# Redesigning a nanobody against nucleoside 2-deoxyribosyltransferase

A glutamate on a loop of nucleoside 2-deoxyribosyltransferase, flanked by two aromatic residues, met all three binding loops (CDRs) of the starting nanobody. Every structure and binding change described here was a computational prediction, not an observation.

Target: MQKKIYIAGQFEYADDISSKMRELEKRGFLITHDWTKFESYQDDCVKMGKSAELDIDGVKNAEILICVMTDGEYEYRGTFTEIGCALGLGKKIIIINNNNNRESFCMTNCFYHHPAIIHVDSWEECLKLPCIFK

Starting nanobody: DVQLVESGGGVVQPGGSLRLSCVASGYISGKYAVGWYRQAPGKEREKVAHISSSNSTEYADSAKGRFTISRDESKNTVYLQMNSLRPEDTAAYYCRAIFSEYRTFYWGQGTLVTVSS

Predicted complex (target, then binder):
């Protein structure tokens, strides 16, 4: 049975995240929604709402949420919304953060520290987890 | 609407330096990232440097140690300082502004850099 994954992260690194999605597909995983294939929605709340709908459907359909949180200065507001959804649904959640600095902005969010979340320091470590490693 | 205008390109000898500028104008709301890309004739466009919305910087291997990206927020300007230039750096250079909260980006028109004897 093909495991289903949603990858969350920062739009400005969408190219890197798209690469990670392609790597998981080569390993036999299904990416539930590829938000890196975007259309601009500046000043269009209807398009924003549709994007939010698709992103949440992606989380709902996934077994595993992977969050790429490697920018220590970014708030990850959208990612934490997706984390909240995944926590409420009992999904497996992995946060990737290679920053050991306690002043990392995303670590100031209380949901970052939810006890159900699996924390790894790198993409490579994420791939070695039993839930990912086949 | 945001417009990006690159400048500072030109012809230099190998080992020379150039400073490219990317000036953003128009409606600019919030923080944004900027990438510098280049495209040589017959080649695909490649990223050479990136400054994030939080001012973190990254460089392609071909640019590390030679190129420096920086931002002057008061002027809505991002610079690419290019040192120790090589003939392989000859290309059209483009800046790209990325607004993550709106999934929007803008390209500049390009500025030509030629490194030759």
């Amino acid at each position: 049975m093909q495991k289903k994954i949603y990858i969350a992260g920062q739009f400005e690194y969408a190219d890197d995240i798209s690469s990670k999605m392609r790597e998981l597909e080569k390993r036999g995983f299904l990416i539930t929604h590829d938000w890196t294939k975007f259309e601009s929605y500046q000043d269009d709340c209807v398009k924003m709402g549709k994007s939010a709908e698709l992103d949440i459907d992606g989380v709902k359909n996934a077994e595993i949420l992977i969050c790429v949180m490697t920018d220590g200065e970014y708030e990850y507001r959208g990612t934490f919304t997706e984390i909240g959804c995944a926590l409420g649904l009992g999904k497996k959640i992995i946060i990737i953060n290679n920053n050991n600095n306690r002043e990392s902005f995303c670590m100031t969010n209380c949901f970052y520290h939810h006890p159900a979340i699996i924390h790894v320091d790198s993409w490579e470590e994420c791939l070695k987890l039993p839930c990912i490693f086949k | 609407d945001v417009q990006l205008v690159e400048s500072g390109g030109g012809v230099v000898q190998p080992g020379g330096s150039l400073r490219l500028s990317c000036v953003a104008s128009g409606y600019i709301s919030g923080k944004y990232a900027v990438g510098w890309y280049r495209q040589a004739p017959g080649k695909e466009r490649e990223k050479v440097a990136h400054i994030s919305s939080s001012n973190s910087t990254e460089y392609a291997d071909s640019a590390k140690g030679r190129f420096t990206i920086s931002r002057d927020e008061s002027k809505n300007t991002v610079y690419l300082q290019m040192n120790s230039l090589r003939p392989e750096d000859t290309a059209a250079y483009y800046c790209r502004a990325i607004f993550s909260e709106y999934r929007t980006f803008y390209w500049g028109q390009g500025t030509l850099v030629t490194v030759s004897s």

Numbering runs sequentially along each chain, without an antibody scheme. The glutamate, target E12, hydrogen-bonded to the binder's H50, S53 and S100. Nearby, binder R103 lay against target F11, F38 and Y41. Each variant was built on the current lead, the best design so far, and compared with it.

1. S53R in CDR2 and E101F in CDR3 were predicted to be harmless, but no improvement. S53 had hydrogen-bonded to target E12, and E101 had formed a salt bridge with target R77. The variant could not be placed reliably, leaving the fate of those contacts unknown, and the starting design stayed.

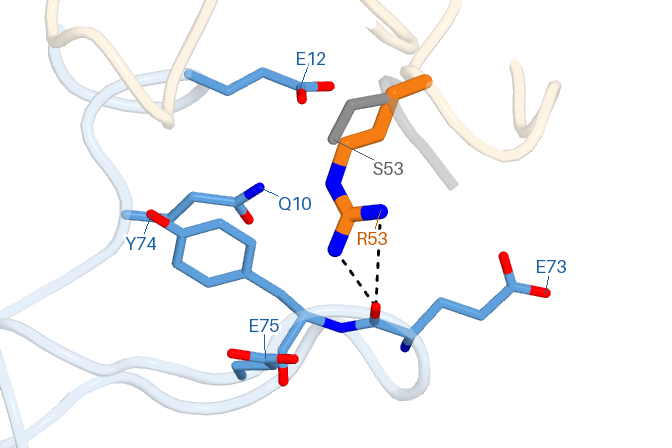
S53R near target E12, E73 and Y74, with the old side chain gray, the new one orange and target residues blue. These views use one predicted model apiece and draw its polar contacts as dashes; a bond that most other predictions lack is treated as absent in the text.

2. Y102P and T104L, both in CDR3, were also predicted to be harmless, and the lead was unchanged. Proline touched target M48 as tyrosine had. Leucine kept contact with target Q42 but had no hydroxyl to bond to target S40, suggesting that this bond was dispensable.

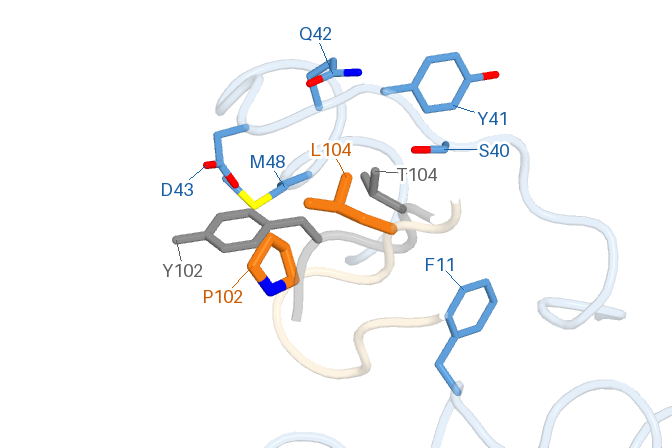
Y102P and T104L beside target S40, Q42 and M48.

3. The CDR3 pair I98N and R103E was predicted to be harmful and was dropped. I98 had rested on target F11 and E12, while R103 had bonded to target S51 and D55. No dependable pose emerged, but placing a negative charge near that aspartate, or losing nonpolar contact, could have been costly.

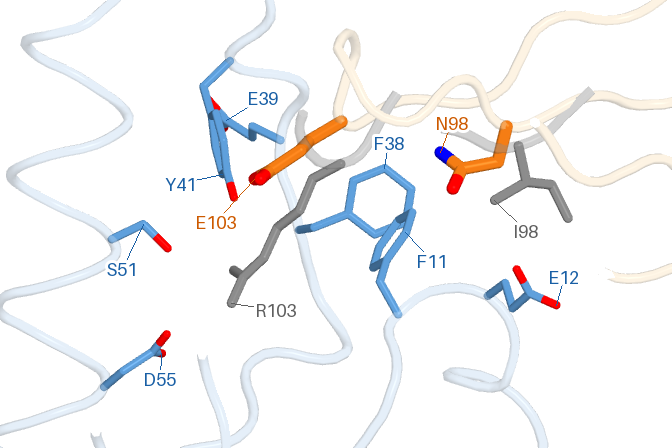
I98N and R103E laid onto the earlier pose, near target F11, E12 and D55.

4. R103L with T104Y, again in CDR3, proved harmful in the prediction and was set aside. Leucine could not reproduce arginine's polar bonds, and tyrosine brought a large ring where threonine had met target S40 and Q42. With the pose uncertain, neither could be singled out.

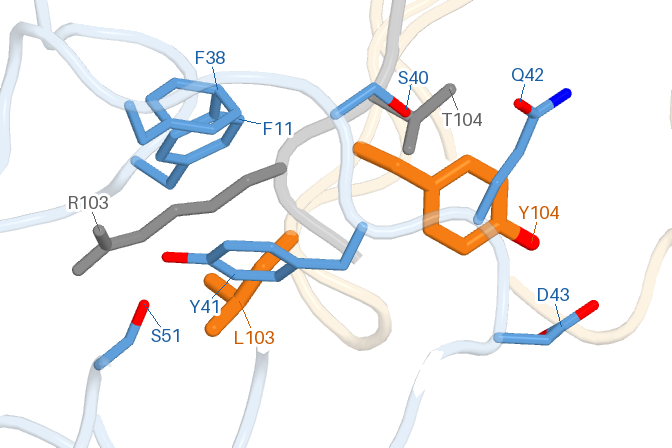
R103L and T104Y near target F11, S40, Y41 and Q42.

5. S56L in CDR2 and F105Q in CDR3 were predicted to be helpful, and the variant became the current lead. Leucine settled against target D71, which serine had only grazed. Glutamine reached target F38, whereas phenylalanine had made no lasting contact. Either addition might explain the gain.

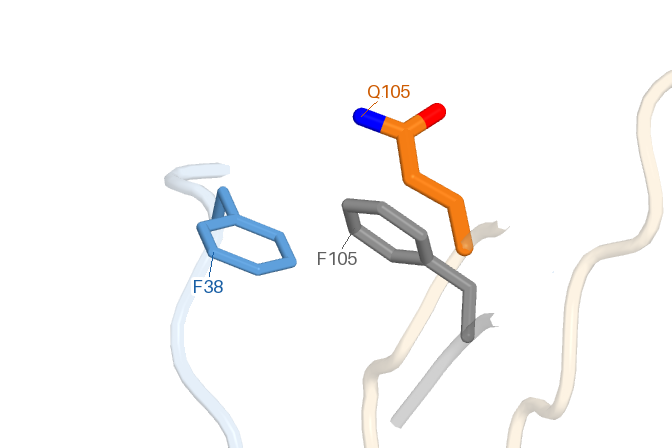
F105Q beside target F38.

6. For S54T in CDR2 with S100A in CDR3, the prediction was strongly helpful, and both were carried forward. Threonine kept serine's hydrogen bond to target D71 and added packing against D71 and E73. Alanine gave up a bond to the target's E12 backbone and nestled against F11 and E12, where a small nonpolar group plausibly fitted better. Binder Y102 also gained a backbone hydrogen bond with target Y41.

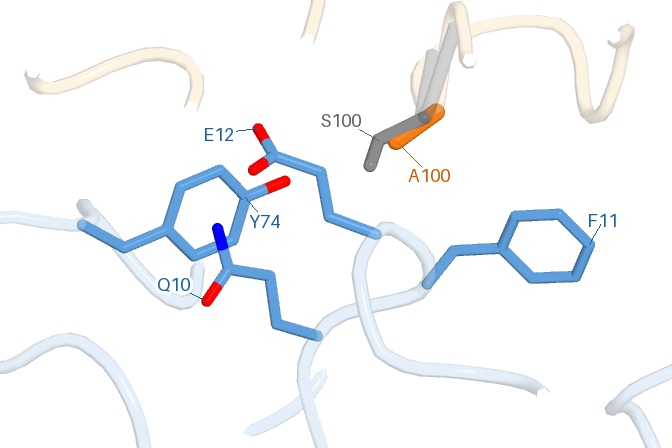
S100A beside target F11 and E12.

7. E101Y and R103I in CDR3 were predicted to be very harmful and were discarded. Tyrosine found no stable partner where glutamate had brushed target Y41 and R77. Isoleucine still touched the aromatic cluster but lost arginine's hydrogen bonds to target W35, Y41 and S51, suggesting that nonpolar contact alone was insufficient.

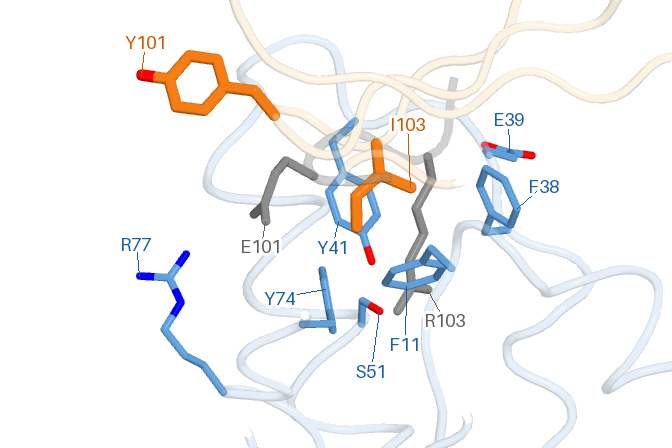
E101Y and R103I near target F11, F38, Y41 and R77.

8. Combining S53W in CDR2 with I98L and A100K in CDR3 was also predicted to be very harmful, so the lead stood. The original residues had contacted target E12, F38 and F11. The model gave no trustworthy pose, though tryptophan and lysine may have crowded the loop carrying E12.

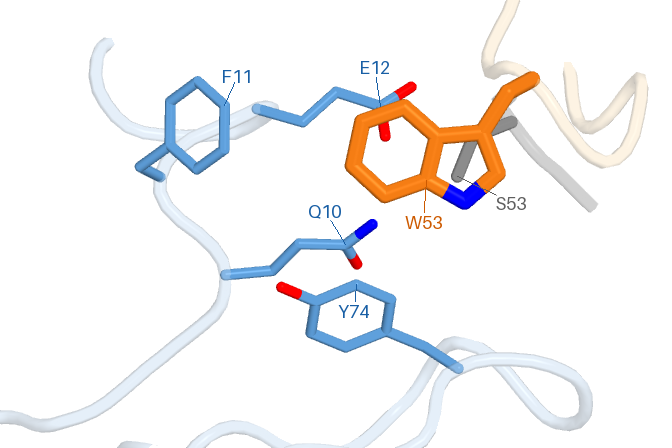
S53W near target F11, E12 and Y74.

9. S29P and G30E in CDR1, with N55G in CDR2, were predicted to be helpful and entered the lead. None of these positions touched the target consistently, before or after, so contacts did not explain the gain. Proline restricts a backbone and glycine frees it, which may have favored suitable loop shapes.

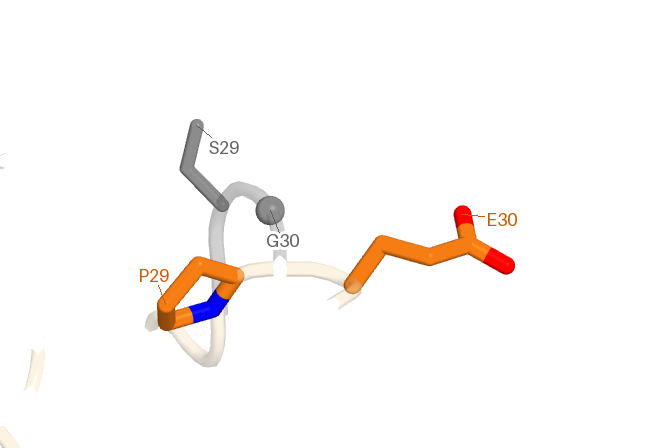
S29P and G30E, with no target residue close enough to draw.

10. T54S in CDR2 and Y102F in CDR3 came out as harmless in the prediction, without displacing the lead. Serine kept the bond to target D71 but lost threonine's packing. Phenylalanine preserved the backbone bond to target Y41 and the contact with Q42, so the tyrosine hydroxyl appeared unnecessary.

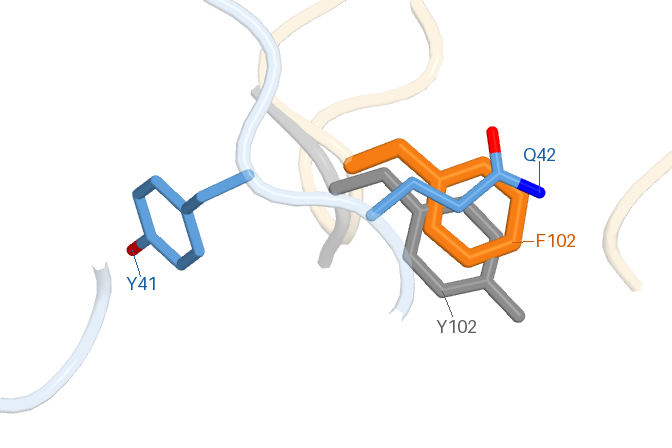
Y102F beside target Y41 and Q42.

11. Y27N, S52K and R103H, one in each CDR, were predicted to be very harmful and were rejected. Y27 had skimmed target Q42, S52 had bonded to target D71, and R103 to target Y41. Histidine lacks arginine's reach, but an unreliable pose left the cause open.

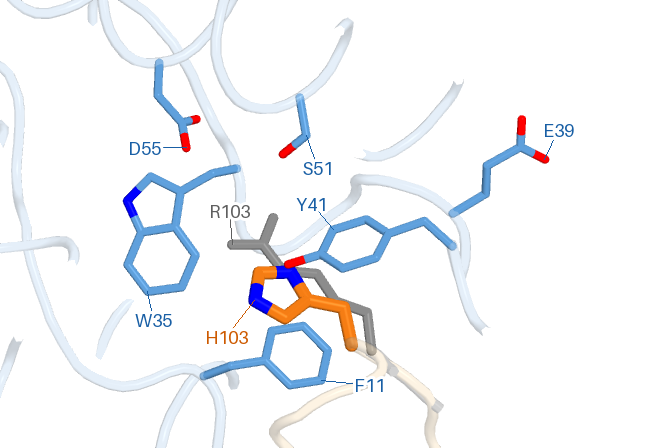
R103H near target F11, W35 and Y41.

12. The model rated H50W in CDR2 with A100W in CDR3 as very harmful, and neither was kept. W50 retained histidine's contact with target Y13, adding a hydrogen bond to it and packing on target E12. W100 lay against target Y74 instead of F11, perhaps because it was too large for alanine's place. Extra contacts did not mean better predicted binding.

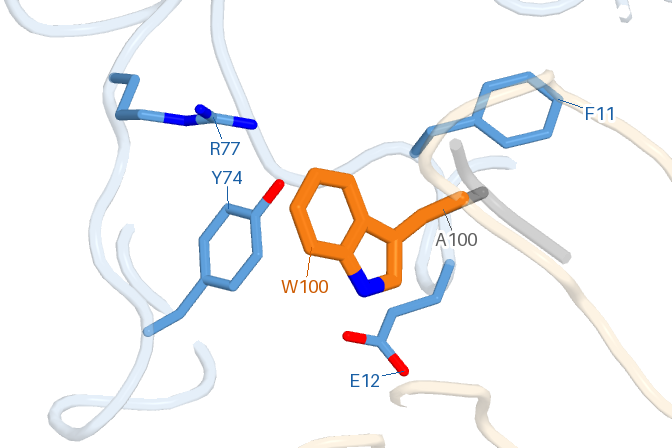
A100W near target F11, E12 and Y74.

13. E58Y in CDR2 and T104K in CDR3 were predicted to be harmful, leaving the lead in place. Tyrosine lost glutamate's faint contacts with target Y13 and T70. Lysine stayed against target S40 and added a bond to Q42, while binder H50 lost contact with Y13. These small shifts offered no clear explanation.

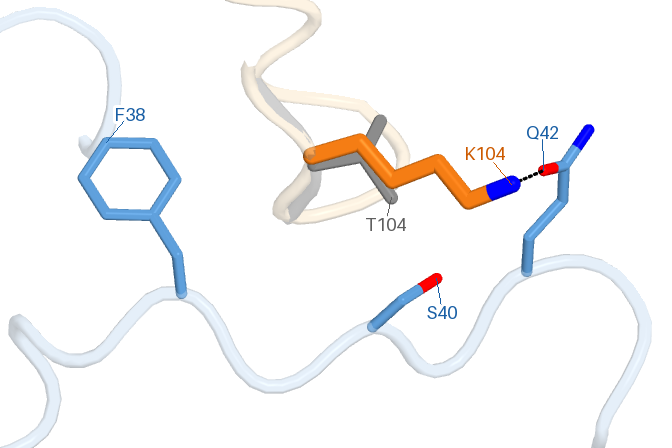
T104K beside target S40 and Q42.

14. A33Y in CDR1 with R103L in CDR3 gave a very harmful prediction and went no further. Tyrosine extended alanine's contact with target E12 to Y13. Leucine stayed against target F11 and Y41 but could not hydrogen-bond to Y41, echoing the loss seen with isoleucine.

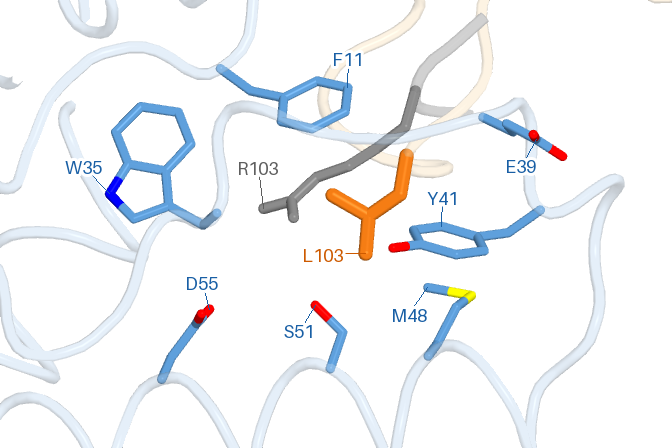
R103L near target F11, W35 and Y41.

15. Two CDR2 substitutions, H50D and S53R, were predicted to be very harmful and were not adopted. Aspartate lost histidine's contact with target Y13. Arginine traded serine's hydrogen bonds to target E12 for salt bridges with E12 and D71, while binder S52 and T54 lost their bonds to D71. S53R had been tolerated in variant 1, so the new acid on this acidic surface may have been the problem.

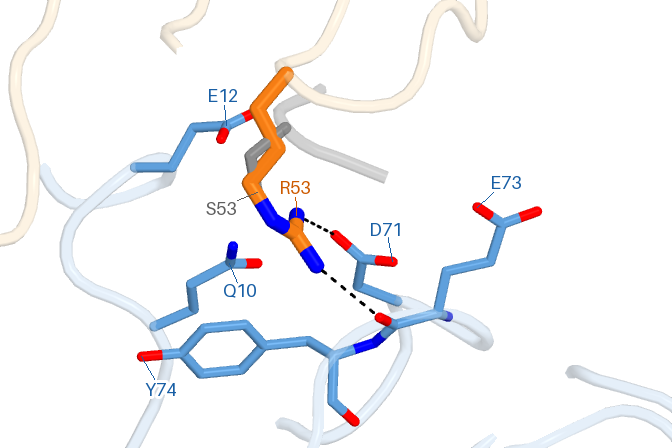
S53R among target E12, D71, E73 and Y74.

16. S52M in CDR2, with A100W and Q105L in CDR3, was likewise predicted to be very harmful, and the lead held. The replaced residues had met target D71, F11 and F38, respectively. No pose was dependable, but methionine lacks serine's hydroxyl, and bulk at binder position 100 again accompanied a loss.

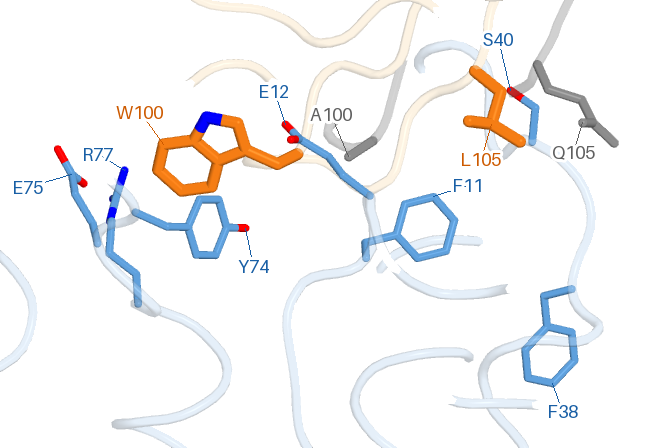
A100W and Q105L near target F11, E12 and F38.

17. T54V and L56S in CDR2 were predicted to be helpful and were kept. Valine gave up threonine's bond to target D71 and lay against E73 and Y74, while the restored S56 supplied a bond to D71. The two positions seemed to divide the nonpolar and polar work. Framework residue K47 also gained a salt bridge with target D16.

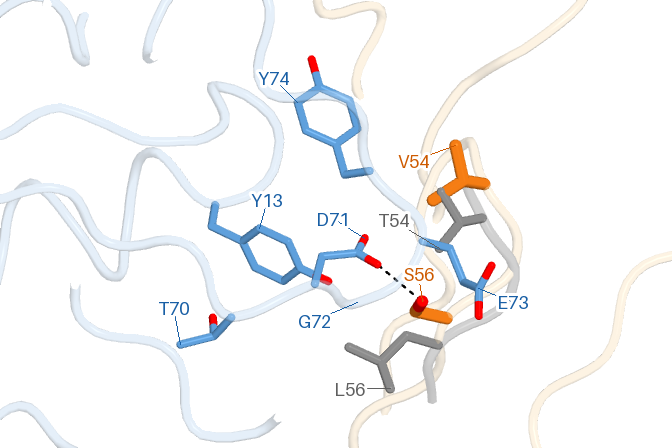
T54V and L56S near target D71, E73 and Y74.

Variant 17 was the best design overall, with a confidently modelled interface and far better predicted binding than the start. It carried S29P, G30E, S54V, N55G, S100A and F105Q.

Final nanobody: DVQLVESGGGVVQPGGSLRLSCVASGYIPEKYAVGWYRQAPGKEREKVAHISSVGSTEYADSAKGRFTISRDESKNTVYLQMNSLRPEDTAAYYCRAIFAEYRTQYWGQGTLVTVSS

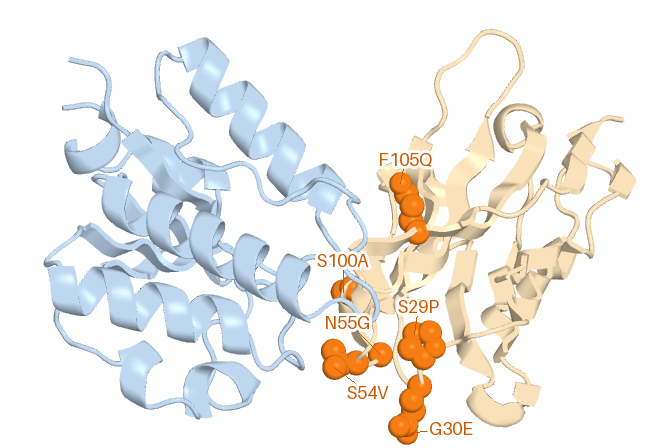
The final complex, with the target pale blue, the binder pale orange and side chains that differ from the start as orange spheres.

Because substitutions always came in groups, the lessons for single positions remained inferences. The predictions favored small residues around target F11 and E12: alanine at binder positions 33 and 100, and a hydrogen-bonding serine at 53. They favored hydroxyls at 52 and 56 for target D71, beside a compact valine at 54 for E73 and Y74. On the target's aromatic face, they favored I98 and Q105 against F38, H50 against Y13, and above all R103, whose long side chain could both pack and hydrogen-bond at Y41. Binder position 102, which bonded through its backbone, was more forgiving.

The changes to avoid were replacing R103, adding bulk at position 100, and swapping H50 or S52 for the larger or charged residues tried. Every variant that did so was predicted to bind worse.